# Single substitutions in a nanobody against DecR

Target, the bacterial DNA-binding transcriptional activator DecR: MAKHDAASEPLDKFDRAILDLVQRDNTTPLRLMAEQVNLSTAAVQRRIKRMEERGVITGNVAIVDPTAVGRPITIIVEVMAERTSIEALEAMKAHFAVPEVQQCYYVTGEVDFVLVLTVASMQEYQALARRLFAENANVTWFKTIVALDRVKVGLDVPSMPGH

Starting nanobody (VHH): QVQLQESGGGLVQPGGSLRLSCAASGFTLPTVSESWVRQAPGEGREWVSSIEADTGNTYYADSVKGRFTIARDNVKNTLYLLMDSLKSDDTAVYYCAKLTVDIERLIYNKYWGQGTQVTVSS

Folding the sequences together gives this model.
């Protein structure tokens, strides 16, 4: 994954308009995007490539329905760590980097991590929780929250001011 | 008040055996699993073995498979670790741990004992 360059030029209004389009549908033809943002197709393509190189666009992937692939259960887990040294936290971050963990956040407040998991069954979750939390010597506490519905799930980011 | 108390540690020669015990008292919430964890000098804690309360299934770290056996006596409410073929890198403080669950809230809490020293030295 490309690293953000802190010295990069700010995004202009054309970059932001392109980002809105690609976040809605990254298969939108370049010609259509160019019409909508009032640029040539070459300019749109160059801007997209530059945003990929700069790490503004960090990936281009399909979004998959977990239920359709046999993973209908979404679980949110709140985790409390015993030791919060840099080394201990980095070890936990690495330990949680497994395919079933869709998202992992190191957070402020009452707990240390919040994870979002997708699993095929509660039996699978129990085995996963054993490996990730019960067998983790730095976990003192965790709470399991089973999502009843995926009401809105997405990673799109509003890029235009005033939203 | 909940309490876990380890015993059975000591000094042993390489190739020797020890049995650790962990007595539990004061727990009112259901047990999910019980574990042994060890900490060598200057190192972090390392999970060693676990046993699930409802199935009796056992799990072992690769470093101890075939040498260590975890067992539970439900009548005495005591967890054991039988350690055979001990090596110098098994030297550590051994802690027992118990994971409980508040089934209504799905909150899991882990409790630790005070630890017992195992030293493997020739």
């Amino acid at each position: 994954m490309a690293k953000h360059d802190a010295a990069s030029e700010p995004l202009d209004k054309f970059d932001r308009a392109i980002l809105d389009l690609v976040q809605r549908d990254n298969t939108t033809p370049l010609r259509l995007m160019a019409e909508q943002v009032n640029l040539s197709t070459a300019a749109v393509q160059r801007r997209i490539k530059r945003m990929e190189e700069r790490g503004v666009i960090t990936g281009n992937v399909a979004i998959v329905d977990p239920t359709a692939v046999g993973r209908p259960i979404t679980i949110i887990v709140e985790v409390m760590a015993e030791r919060t040294s840099i080394e201990a936290l980095e070890a936990m971050k690495a330990h949680f980097a497994v395919p079933e963990v869709q998202q992992c956040y190191y957070v402020t407040g009452e707990v240390d991590f919040v994870l979002v998991l997708t699993v095929a069954s509660m039996q699978e979750y129990q085995a996963l929780a054993r490996r990730l939390f019960a067998e983790n010597a730095n976990v003192t506490w965790f709470k399991t929250i089973v999502a009843l519905d995926r009401v809105k799930v997405g990673l799109d980011v509003p890029s235009m001011p005033g939203h | 008040q909940v309490q876990l108390q380890e015993s059975g540690g000591g000094l042993v020669q390489p190739g020797g055996s020890l049995r650790l015990s962990c007595a539990a008292s004061g727990f009112t919430l259901p047990t999910v699993s019980e574990s042994w964890v060890r900490q060598a000098p200057g190192e972090g804690r390392e999970w060693v073995s676990s046993i699930e309360a409802d199935t009796g299934n056992t799990y072992y770290a690769d470093s101890v498979k075939g040498r260590f056996t975890i067992a539970r006596d439900n009548v005495k409410n005591t967890l054991y670790l039988l350690m055979d073929s001990l090596k110098s890198d098994d030297t550590a403080v051994y802690y027992c741990a118990k994971l409980t669950v508040d089934i209504e809230r799905l909150i899991y809490n882990k409790y630790w004992g005070q630890g017992t020293q195992v030293t493997v030295s020739s």

The site on DecR comprises a strand (T140 to T144), helical residues R130, F133, A134 and E135, and nearby loops. The binder's CDR3 runs along the strand, with L106, Y108 and K110 forming backbone hydrogen bonds to target T144, F142 and T140, respectively. In CDR2, E52 forms a salt bridge with target R130, which Y59 also contacts. Framework W47 rests against target E135, while R45 pairs with target E82 and touches A137. Numbering is sequential along each chain and follows no antibody scheme.

All structures and outcomes come from computational prediction, with nothing measured in the laboratory. Each step makes one substitution in the running best and is compared with it.

## Step 1: Y59E

Y59 in CDR2 lies against target R130. With glutamate in its place, predicted affinity is far lower, and tyrosine stays. No reliable complex emerges. Although glutamate could in principle pair with arginine, the flat ring probably gives R130 a surface that a carboxylate cannot replace.

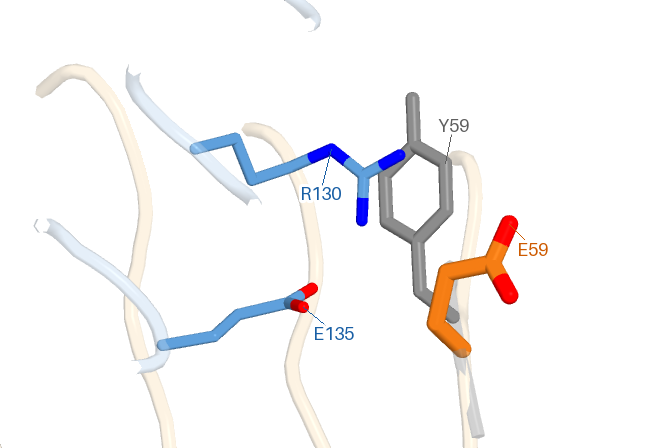
Binder Y59E with target R130 and E135; close-ups show the old side chain in gray, the new one in orange and target residues in blue. The close-ups each come from a single predicted structure, whose polar contacts are dashed; only those that persist from model to model count as bonds in the text.

## Step 2: Y108T

Y108 in CDR3 both packs against target F142 and hydrogen-bonds to its backbone. The threonine variant is far inferior by the score and is dropped. Its placement on DecR is uncertain. Threonine has the same backbone groups, so the likely cause is the loss of the large aromatic side chain.

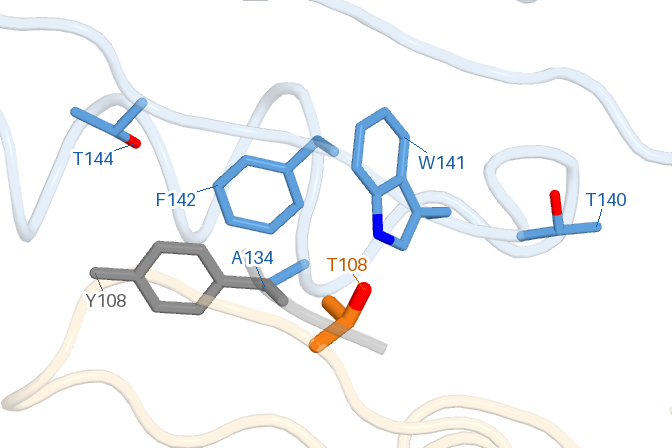
Binder Y108T with target A134, T140, W141, F142 and T144.

## Step 3: Y108F

This substitution removes only the hydroxyl from the ring that meets target F142. Computed binding is essentially unchanged, and the running best keeps tyrosine. F108 preserves both the packing and the backbone hydrogen bond, which suggests that the hydroxyl contributes little.

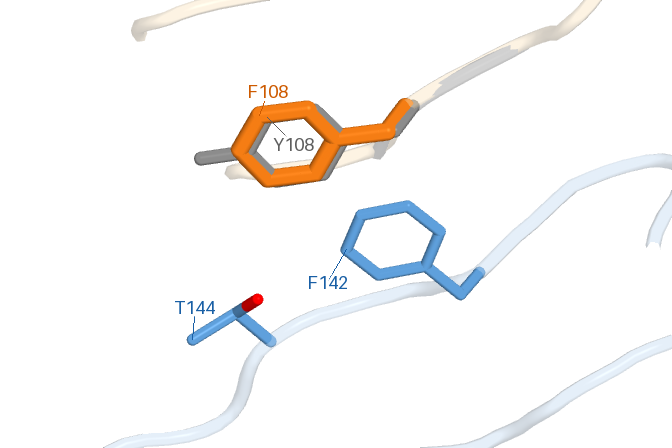
Binder Y108F with target F142 and T144.

## Step 4: Y108I

Isoleucine puts a branched aliphatic group in place of the ring beside target F142. The calculation strongly disfavors it, and Y108 remains. The model finds no dependable binding mode. Hydrophobicity alone appears insufficient here, perhaps because isoleucine lacks the reach and flat face of a ring.

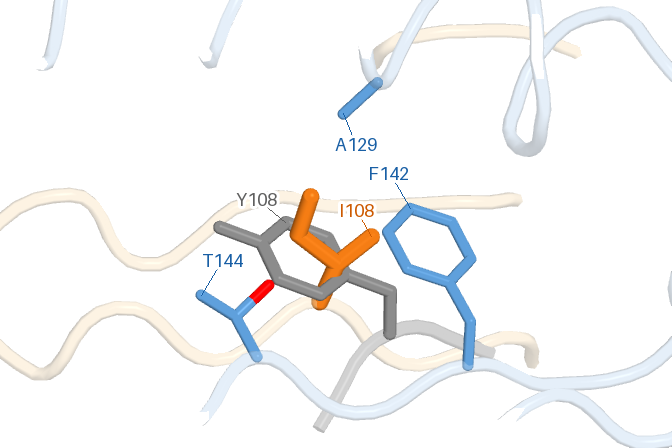
Binder Y108I with target A129, F142 and T144.

## Step 5: K110V

K110 in CDR3 hydrogen-bonds to the backbone of target F133, A134, N136 and V139, contacts A134 and T140, and pairs its own backbone with T140. The valine variant is a poorer predicted binder, so lysine is retained.

The pose shifts. V110 keeps the backbone pairing with T140 and touches target A134 and F142, but the other hydrogen bonds disappear. Lysine's ammonium group probably caps carbonyls exposed at the end of the target helix, which a nonpolar side chain cannot do.

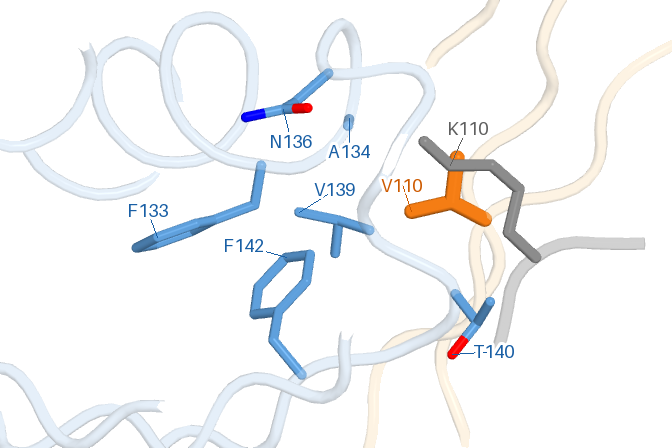
Binder K110V with target F133, A134, N136, V139, T140 and F142.

## Step 6: L99Y

L99, near the start of CDR3, sits against target F142. Computed binding goes down sharply with tyrosine, and the substitution is discarded. The prediction yields no trustworthy contacts. One plausible reading is that the longer, rigid phenol does not fit the space that leucine occupies.

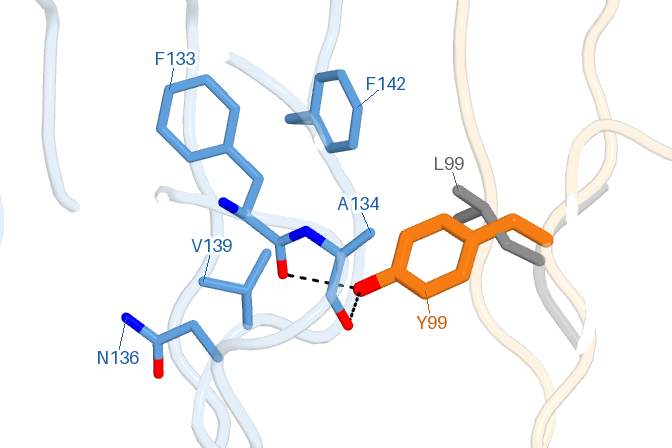
Binder L99Y with target F133, A134, N136, V139 and F142.

## Step 7: Y108N

A small polar amide replaces the tyrosine ring that contacts target F142. Predicted affinity is much lower, leaving the running best as it is. The variant has no well-defined position on DecR. Asparagine presumably cannot cover the nonpolar face of F142 as an aromatic residue does.

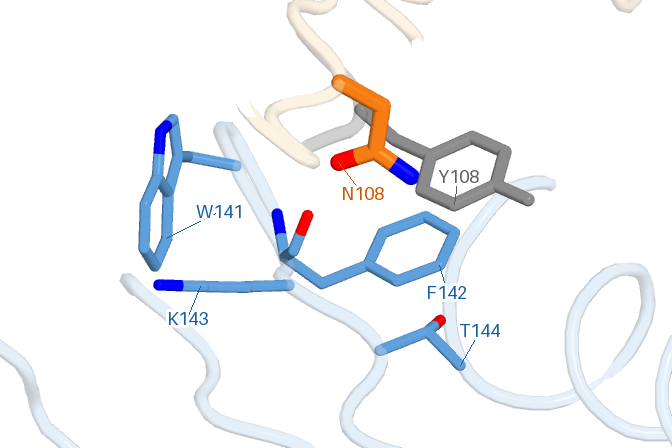
Binder Y108N, superimposed on the earlier design's pose, with target W141, F142, K143 and T144.

## Step 8: E34D

E34 in CDR1 has no consistent contact with DecR, and aspartate shortens it while keeping its charge. The variant is superior by the score and becomes the running best. D34 also lacks a stable target contact, so the contacts do not explain the gain. An indirect effect on the binder's loops is possible.

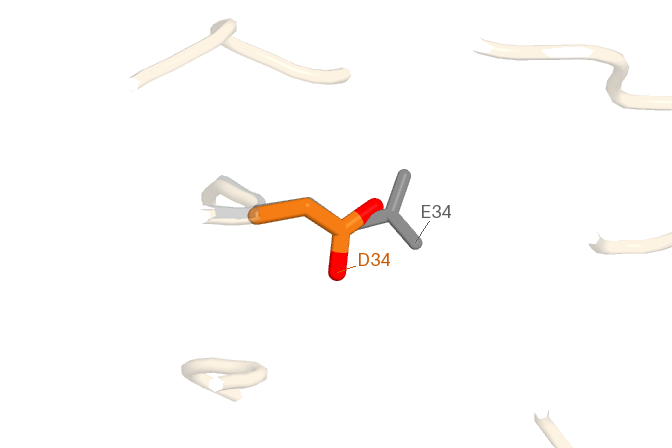
Binder E34D, with no target residue near enough to be drawn.

## Step 9: N109R

N109 in CDR3 only grazes target T140 and W141. Arginine gives a better predicted binder and is carried forward with D34. R109 lies against target W141, whose indole suits a long side chain with a flat, cationic tip. That contact may help, but so may backbone preference, since arginine adopts an extended strand more readily than asparagine.

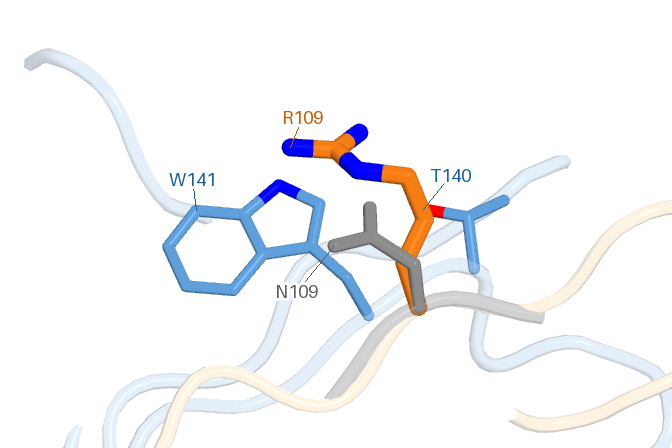
Binder N109R with target T140 and W141.

## Step 10: R109P

Proline replaces the arginine resting on target W141. The result is heavily disfavored by the calculation, and R109 stays.

P109 makes only faint contact with target T140 and W141. Elsewhere, binder E52 loses its salt bridge with target R130, and binder K110 loses its hydrogen bond to target V139, while binder R45 and W112 gain contact with target A137. Proline's constrained backbone likely distorts the paired segment of CDR3, with effects that spread across the interface.

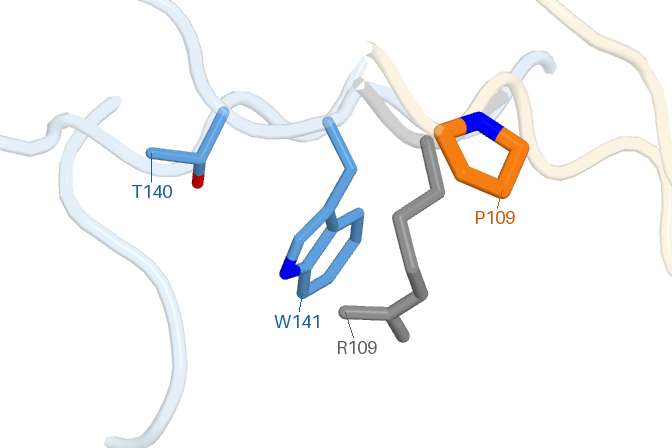
Binder R109P with target T140 and W141.

## Step 11: Y108V

Valine takes the place of the tyrosine that pairs with and leans on target F142. The variant is a much poorer predicted binder and is set aside. No convincing bound arrangement is found. Valine generally suits strands, so the missing ring is again the likely cause, as with threonine, isoleucine and asparagine.

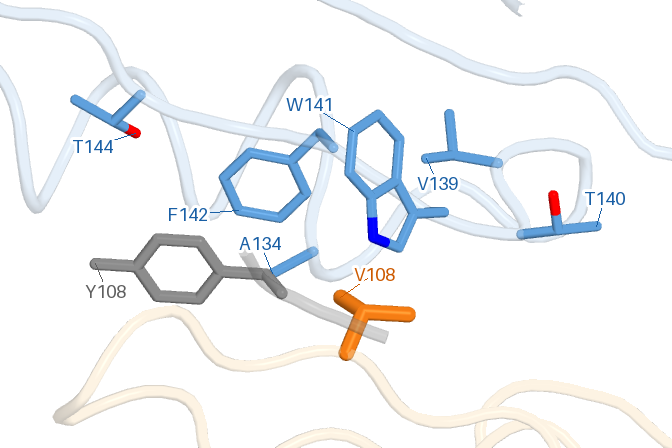
Binder Y108V with target A134, V139, T140, W141, F142 and T144.

## Step 12: I107E

I107 in CDR3 contacts target W141 and K143, which project from the same face of the strand. Computed binding goes up with glutamate, and E107 joins D34 and R109 in the running best. It keeps both contacts and adds a salt bridge with K143. Its methylene groups apparently supply enough packing while its carboxylate complements the lysine's charge.

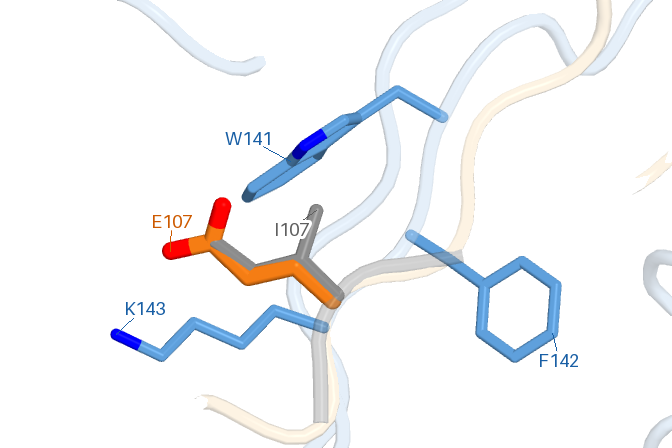
Binder I107E with target W141, F142 and K143.

## Step 13: V101I

V101 belongs to CDR3 but makes no persistent contact with DecR. Predicted affinity is about the same with isoleucine, so valine is kept. I101 does not engage the target either, and its extra carbon probably has little to act on.

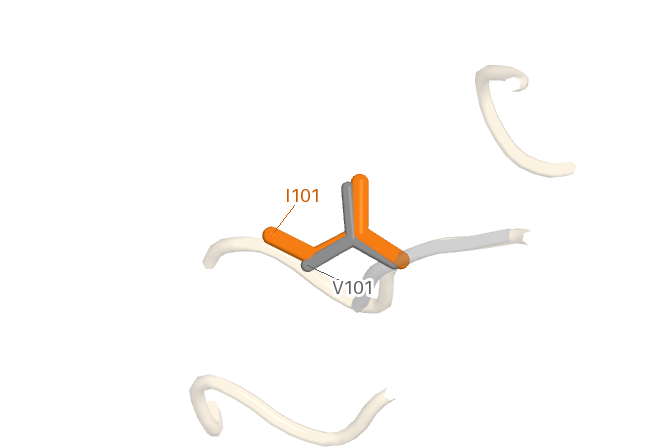
Binder V101I, with no target residue close enough to appear.

## Step 14: E107M

E107 touches target W141 and forms an ion pair with target K143. Methionine is inferior by the score, and glutamate remains. M107 still lies against both residues but cannot form the salt bridge. Since both isoleucine and methionine trail glutamate, charge pairing is the likely advantage at this position.

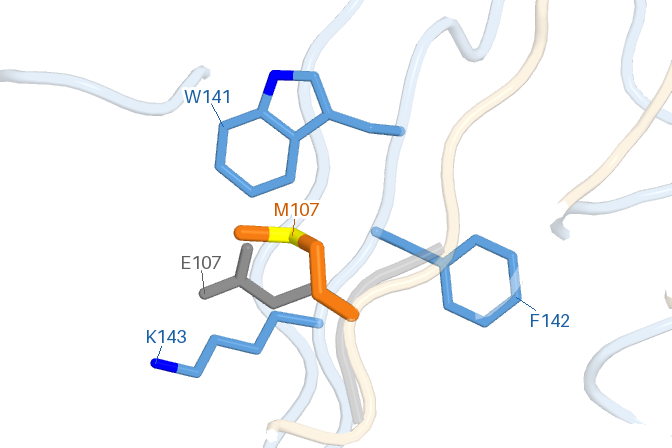
Binder E107M with target W141, F142 and K143.

## Step 15: R109T

A short, neutral threonine replaces the arginine that contacts target W141. The calculation shows no clear preference, and R109 is retained. T109 merely brushes target T140 and W141, so close packing on the indole seems dispensable, at least with E107 present. Strand preference may better account for this position, as threonine and arginine suit an extended backbone more than asparagine or proline.

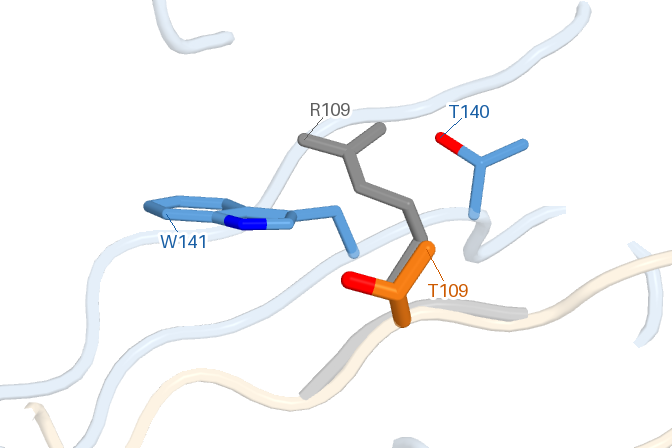
Binder R109T with target T140 and W141.

## The design carrying E34D, I107E and N109R

The overall best design is the one reached in step 12: QVQLQESGGGLVQPGGSLRLSCAASGFTLPTVSDSWVRQAPGEGREWVSSIEADTGNTYYADSVKGRFTIARDNVKNTLYLLMDSLKSDDTAVYYCAKLTVDIERLEYRKYWGQGTQVTVSS

Its predicted affinity is far higher than that of the starting nanobody, and its interface is modelled with confidence. The CDR3 backbone pairing and the CDR2 contacts with target R130 persist, whereas the initial contacts of binder R45 are absent.

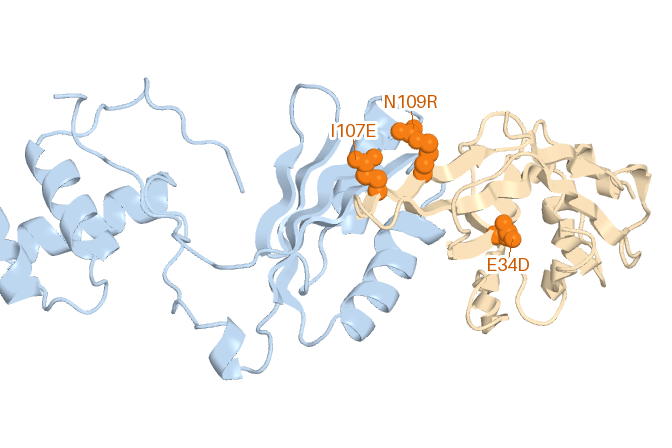
The whole final complex, with DecR in pale blue, the nanobody in pale orange and the side chains from E34D, I107E and N109R as orange spheres.

## What the predictions favor against DecR

The predictions favor an extended CDR3 that pairs with target T140, F142 and T144 through the backbone of binder positions 110, 108 and 106. Along this segment they prefer glutamate at 107 opposite target K143, tyrosine or phenylalanine at 108 against target F142, arginine or threonine at 109, and lysine at 110 to bond with the backbone at the end of the target helix.

Around that core, the favored binder keeps L99 against target A134 and F142, Y59 and E52 at target R130, and W47 at target E135, although E52 and W47 are never varied. Aspartate is preferred to glutamate at binder position 34, for reasons the contacts do not reveal.

The binder changes to avoid, by these predictions, are a non-aromatic residue at 108, proline at 109, tyrosine at 99 and glutamate at 59, all of which carry large penalties. Nonpolar side chains in place of E107 or K110 are also disfavored, though less severely.